The target was a DNA-binding protein H-NS-like C-terminal domain-containing protein from Comamonadaceae, or possibly one domain of it.

Target sequence: MTSLVEIQNQIATLQKQAEEIKSAELAATMADILAKMDAFGITVEDLDRAKGRGRKPAVTKSNSPAPVKFRGPNGETWTGRGLMPRWLAAKVAEGQNRESFAV

Starting minibinder sequence: KMSIDELLETAQDLLAQTQKDAKDAKKQKKALIKAVAGEKMLAKFAKERKKRTMGRYKTTIKQIKALVKVVKKQQKAMRAAAAGGGNNNN

Modelled complex:
């Protein structure tokens, strides 16, 4: 025997389950890609260069294990050493948490 | 509250939306794999992640399809009861 309330609850449960897949996948995929890029010294500029050629600002060329600790949505990176970069300081001033950019 | 007809429509809409989300995720994952194809380790990771995500969607879609089937059966039963319902006793 299945009541209408029970059916509605099952719909809500499956809707929540579907939303969790969508939400978890976005966050987890970004974090995992950034962590792998950091582990192998791959920068967003390296990916950009592979897709097309153009003039780029000077960036750290690094095959070294110096880890990137923070990465911005536009591909900016920071190792967590020295002064906070301007892009990150601007995001914090906007009210975003620095931890949201951690790798 | 919601009628059986409205619940069926809602379940069918959930199915359609979840299938669209799975299709969109597949496209995004394929695009990511292409974007990192020059880096073998990232490409392998992106492919494994895609497989996991598509597996989760496949399971959820199967469950939603089963629910739609249950709701259709219940709708048919309720319509038959309404059409043949009398307050005889008995």
């Amino acid at each position: 025997m299945t009541s209408l309330v029970e059916i509605q609850n099952q719909i809500a449960t499956l809707q929540k389950q579907a939303e969790e897949i969508k939400s978890a996948e976005l966050a987890a995929t970004m974090a995992d890609i950034l962590a792998k890029m950091d582990a192998f010294g791959i920068t967003v500029e390296d990916l950009d260069r592979a897709k097309g050629r153009g003039r780029k600002p000077a960036v750290t060329k690094s095959n070294s294990p110096a880890p990137v600790k923070f990465r911005g949505p536009n591909g900016e990176t920071w190792t967590g050493r020295g002064l906070m970069p301007r892009w990150l300081a601007a995001k914090v001033a906007e009210g975003q948490n620095r931890e949201s950019f951690a790798v | 509250k919601m009628s059986i007809d409205e619940l069926l429509e809602t379940a069918q809409d959930l199915l359609a939306q979840t299938q669209k989300d799975a299709k969109d995720a597949k496209k995004q994952k394929k695009a990511l794999i292409k974007a990192v194809a020059g880096e073998k380790m990232l490409a392998k990771f992106a492919k494994e992640r895609k497989k996991r995500t598509m597996g989760r969607y496949k399971t959820t879609i199967k469950q939603i399809k089963a629910l739609v089937k249950v709701v259709k059966k219940q709708q048919k039963a309720m319509r038959a009861a309404a059409a043949g319902g009398g307050n005889n006793n008995n």

All structures and binding effects described here were predicted by computation, and none was measured.

The first mutant introduced F45N and Q63F into the starting binder and gave a large predicted loss in binding. In the template (the best design so far, on which each mutant was built and against which it was judged), both residues lay in helix 2. F45 rested against target D32, I33 and K36, while Q63 touched target L14 and hydrogen-bonded to target Q17. The mutant could not be placed reliably on the target. Removing either the aromatic ring or the hydrogen-bonding amide could have been responsible.

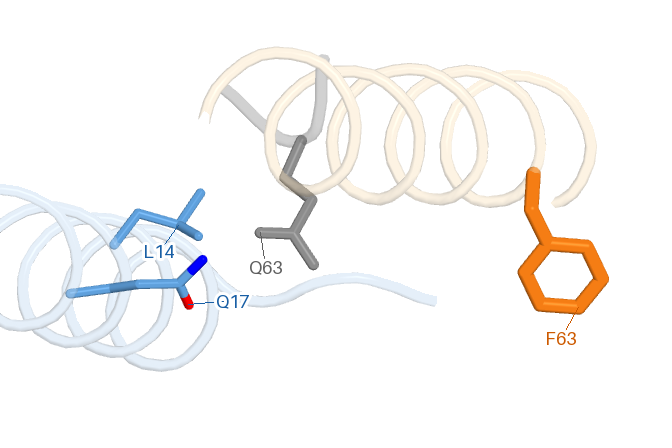
Binder change Q63F beside target L14 and Q17, with the old side chain in gray, the new one in orange and target residues in blue. These views use one predicted model apiece and draw its polar contacts as dashes; the description keeps to bonds found in a majority of the models.

R49M, in helix 2, left predicted binding about the same and was not kept. The arginine had contacted target A28 and formed a salt bridge with target D32, whereas methionine lay against target T29. Binder V36 also lost contact with target L47, as did binder L42 with target K36. The salt bridge thus appeared dispensable, or else the new packing made up for it.

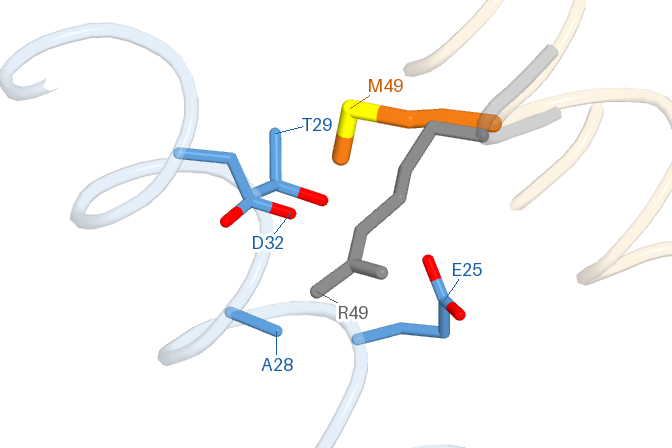
R49M with target E25, A28, T29 and D32.

Combining R49V with M78R produced no appreciable predicted gain or loss, so the template stayed. Valine, like methionine, traded the contacts with target A28 and D32 for one with T29. Near the end of helix 2, M78 had packed against target L4, which arginine only grazed. Neither original side chain seemed essential, although opposing effects could have cancelled.

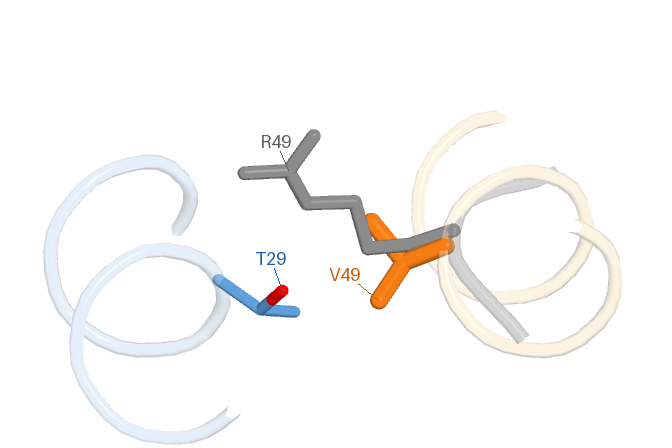
R49V beside target T29.

The pair E39F and R56W caused a large predicted loss. E39, in the loop between the binder's helices, had touched target I42, and R56 in helix 2 had lain against target I21. No dependable bound structure emerged. Bulky rings may have fitted poorly where flexible, charged side chains had been, but this mutant did not separate the two changes.

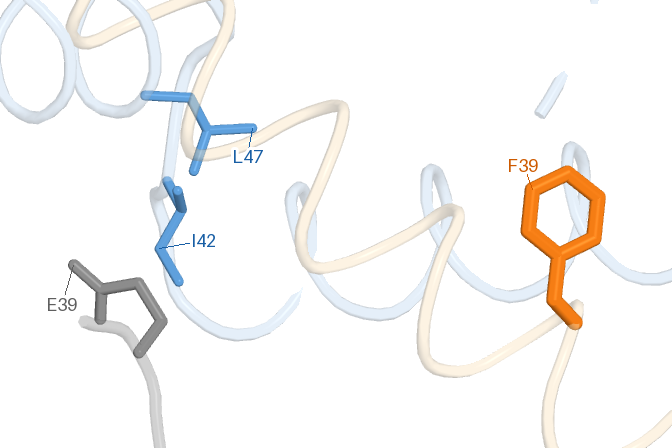
E39F with target I42 and L47.

A large predicted loss also followed D21P, in helix 1. The aspartate had packed against target K22 and formed a salt bridge with it, and the mutant's position on the target was uncertain. Proline both removes the charge and lacks the backbone NH that a helix needs for hydrogen bonding, so distortion of helix 1 may have contributed.

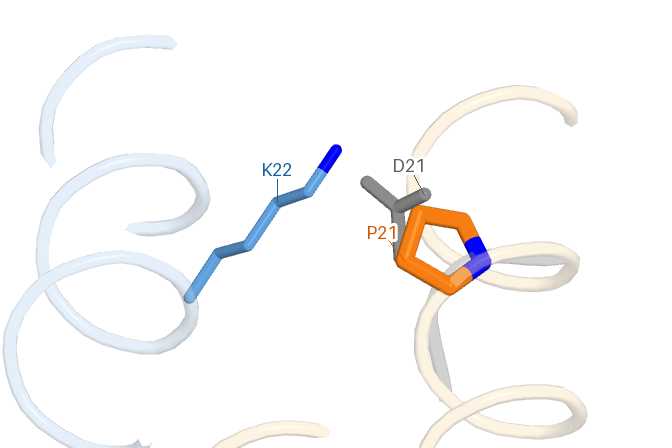
D21P beside target K22.

F45E resulted in a predicted loss, with no well-defined binding mode. The phenylalanine ring had covered target I33 and the neighboring D32 and K36. Glutamate offers much less nonpolar surface and would bring a negative charge close to target D32. Together with the mutant containing F45N, this suggested that the site preferred a hydrophobic side chain.

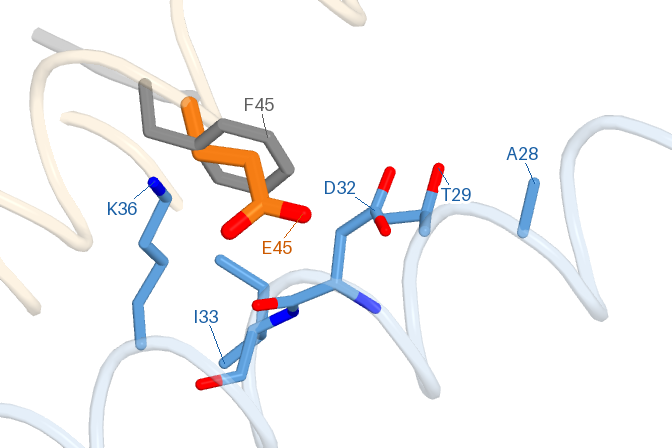
F45E with target A28, T29, D32, I33 and K36.

With K29R and A35Y, both in helix 1, the predicted loss was large. K29 had formed a salt bridge with target E25 and a hydrogen bond to target T29, while A35 had only brushed target L47. The new contacts could not be assigned with confidence. Arginine preserves the charge but alters its geometry, and tyrosine needs far more room than alanine, so either might have disturbed the fit.

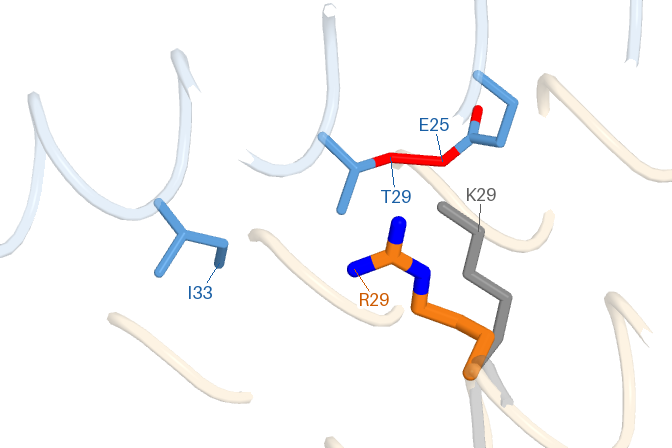
K29R with target E25, T29 and I33.

The helix 2 mutant carrying L42F and L67R showed a large predicted loss and no reliable placement. L42 had nestled among target K36, M37 and I42, and L67 among target Q10, I11 and L14. Phenylalanine may have crowded the first site, and arginine would have put a charge into the largely nonpolar second one. Their separate effects remained unknown.

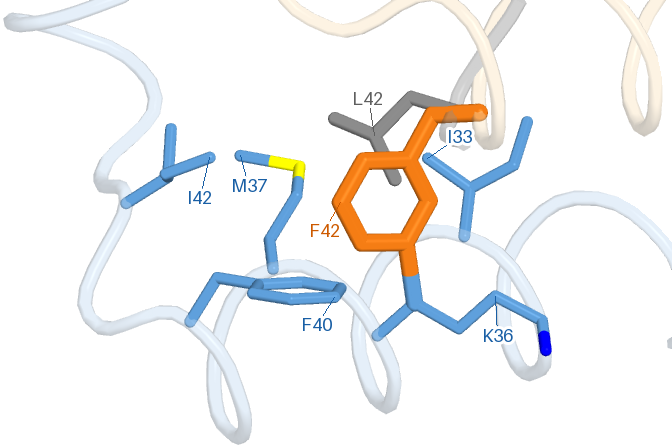
L42F with target I33, K36, M37, F40 and I42.

L7E, early in helix 1, led to a predicted loss. The leucine had sat against target L4, I7, Q8 and I11, a mostly aliphatic patch, and the mutant complex was too uncertain to interpret. A likely cause was the cost of stripping water from a carboxylate without offering it a charged partner.

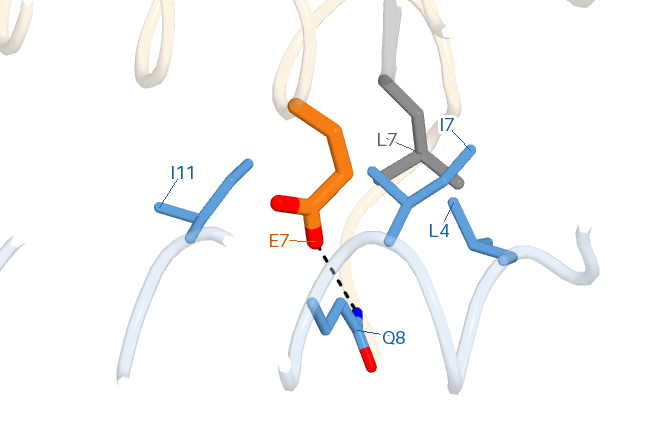
L7E with target L4, I7, Q8 and I11.

With L14Q, predicted binding was essentially unchanged, and the change was not carried forward. The binder's leucine, in helix 1, had contacted target L14 and Q15. Glutamine gave up the first contact but stayed against target Q15 and hydrogen-bonded to it, plausibly offsetting the reduced nonpolar packing.

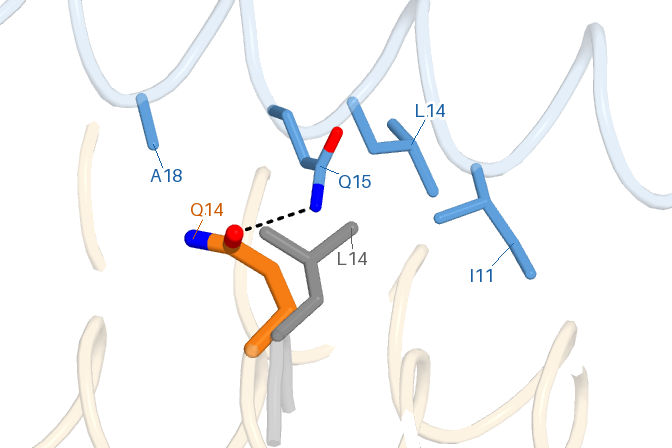
Binder L14Q with target I11, L14, Q15 and A18.

Together, E39M and M41Q brought a large predicted loss. Loop residue E39 had contacted target I42, and binder M41, at the start of helix 2, had leaned on the ring of target F40. A polar glutamine might have suited that ring less well, but without a trustworthy bound structure the contacts could not single out either change.

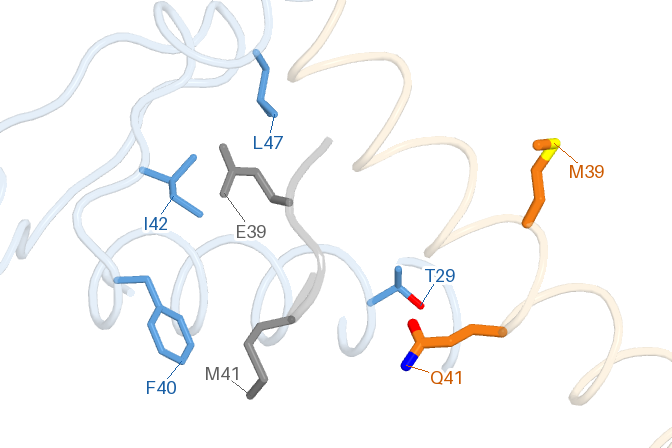
E39M and M41Q with target T29, F40, I42 and L47.

E39M alone was enough for a large predicted loss, so the previous result did not require M41Q. Again the binder had no clear placement. The glutamate's contact with target I42 did not explain this, since methionine ordinarily packs well with isoleucine. Considered alongside the mutant containing E39F, the result suggested that this loop position accommodated large hydrophobic side chains poorly.

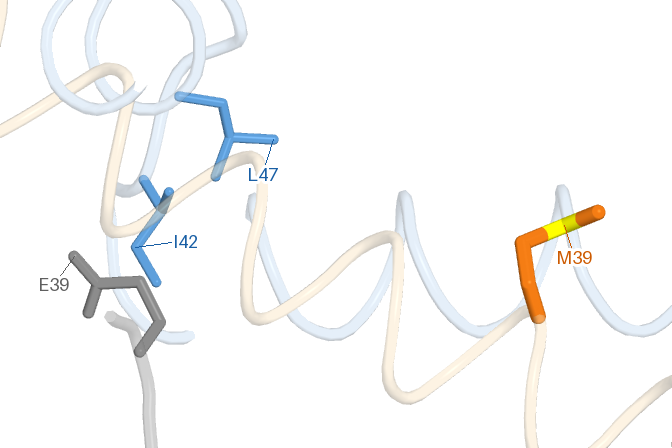
E39M with target I42 and L47.

K1S, at the binder's N-terminus, yielded a predicted gain and became part of the template. The lysine had made only marginal contact with target Q8, and serine had no persistent contact with the target, so the interface offered no explanation. Serine often caps the start of a helix, where positive charge is unfavorable, and it may have steadied helix 1.

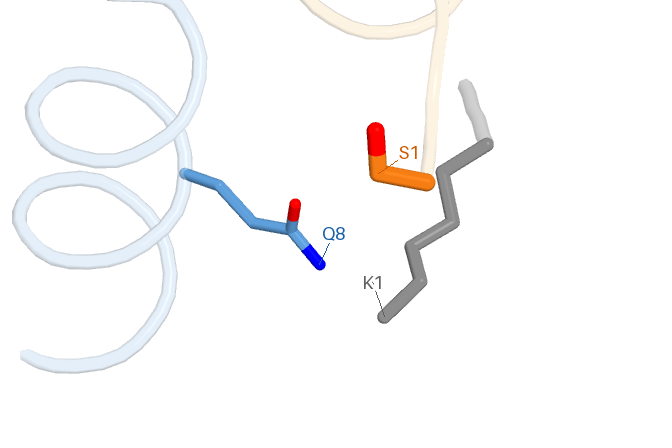
K1S beside target Q8.

L7A with G38K incurred a large predicted loss against the new template and left the bound structure unresolved. Alanine would cover little of the patch formed by target L4, I7, Q8 and I11, where the leucine had rested. Binder loop residue G38 had scarcely reached target A50, but replacing a glycine can restrict a turn, so either change could have mattered.

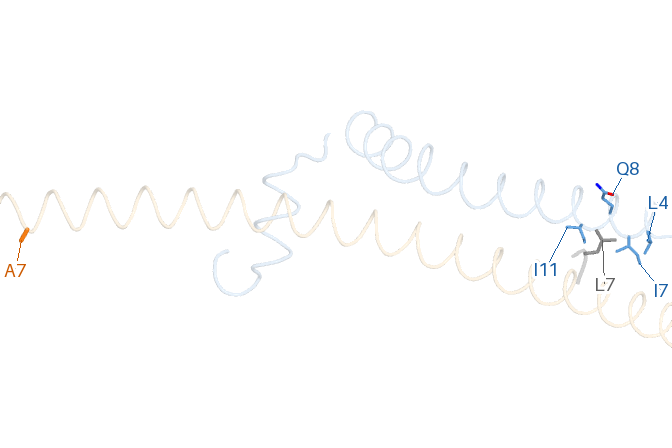
L7A with target L4, I7, Q8 and I11.

Adding K29F and E39S to the K1S template gave a large predicted gain, and this mutant became the template. Position 29 exchanged its salt bridge with target E25 and hydrogen bond to target T29 for aromatic packing against target L26 and T29. In the loop, serine only skimmed target I42 and L47, where glutamate had packed against I42. Elsewhere, binder Q28 reached target L26, while target E25 acquired a salt bridge with binder R52 and a contact with binder R56. The ring may have added nonpolar contact as helix 2 took over the charge pairing, and a small polar residue may have suited the loop. Neither change was tested alone, so the predicted gain belonged to the pair.

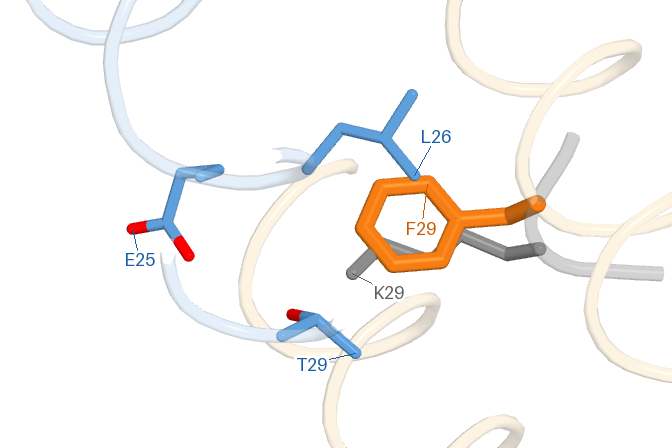
K29F with target E25, L26 and T29.

Against this template, L42M registered a predicted loss. Leucine, in helix 2, had contacted target I33, K36, M37 and I42, and methionine retained all but I42. Because both are hydrophobic, the branched shape of leucine probably filled the site better.

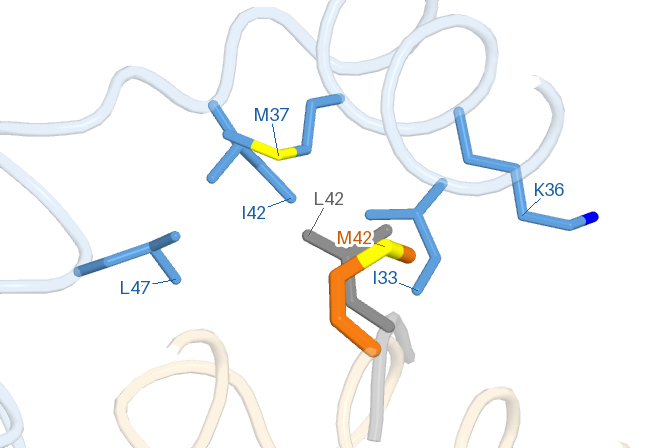
L42M with target I33, K36, M37, I42 and L47.

For T53I, in helix 2, a large loss was predicted. Isoleucine packed against target E25 and L26 but could not reproduce the threonine's hydrogen bond to E25. Binder A25, F29 and A35 gained contacts with target L26, M30 and L47, respectively, while binder Q28, L32 and L42 lost theirs with target L26, M30 and I33. Covering a carboxylate while removing its hydrogen-bond donor was a plausible cause, along with the shifted packing.

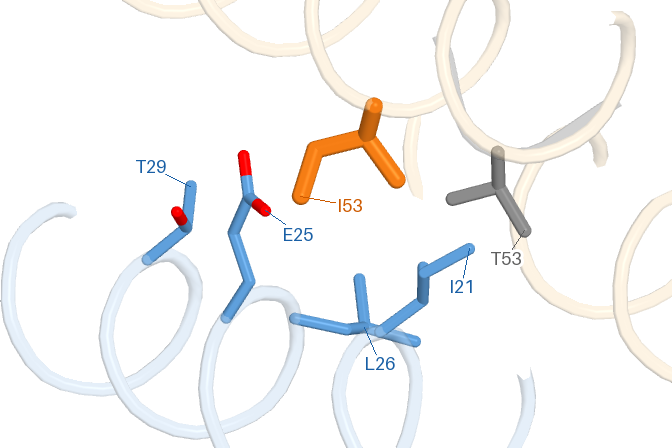
T53I with target I21, E25, L26 and T29.

The best design overall carried K1S, K29F and E39S, with a confidently modelled interface and a large predicted gain over the start.

Final sequence: SMSIDELLETAQDLLAQTQKDAKDAKKQFKALIKAVAGSKMLAKFAKERKKRTMGRYKTTIKQIKALVKVVKKQQKAMRAAAAGGGNNNN

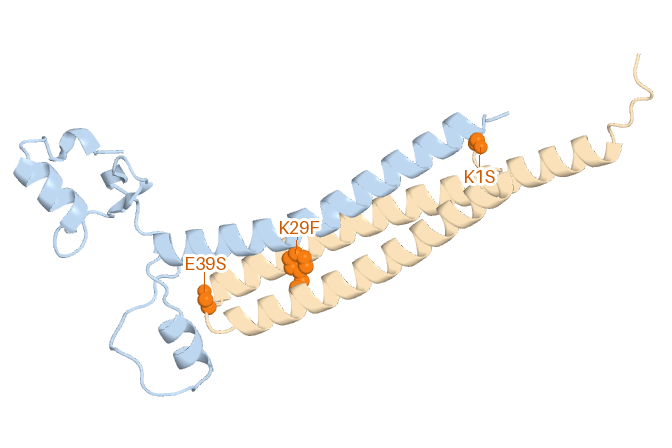
The final complex, with the target in pale blue, the binder in pale orange and the side chains changed by K1S, K29F and E39S as orange spheres.

The predictions favored a binder that met the target's nonpolar patches with well-fitting hydrophobic side chains: leucine at position 7 against target L4, I7 and I11, leucine at 42 against target I33, M37 and I42, and phenylalanine at 45 over target I33. Binder L67 and F29 fitted this pattern, although those positions were changed only in pairs. The favored polar contacts were binder D21 with target K22 and binder T53 with target E25, joined there by binder R52 and R56. Serine was preferred at position 1 and, in combination with F29, at 39, while positions 14, 49 and 78 tolerated the alternatives tried. The predictions argued against negative charge at 7 or 45, proline at 21, methionine at 42, large hydrophobic residues at 39 and a nonpolar replacement for the hydroxyl at 53.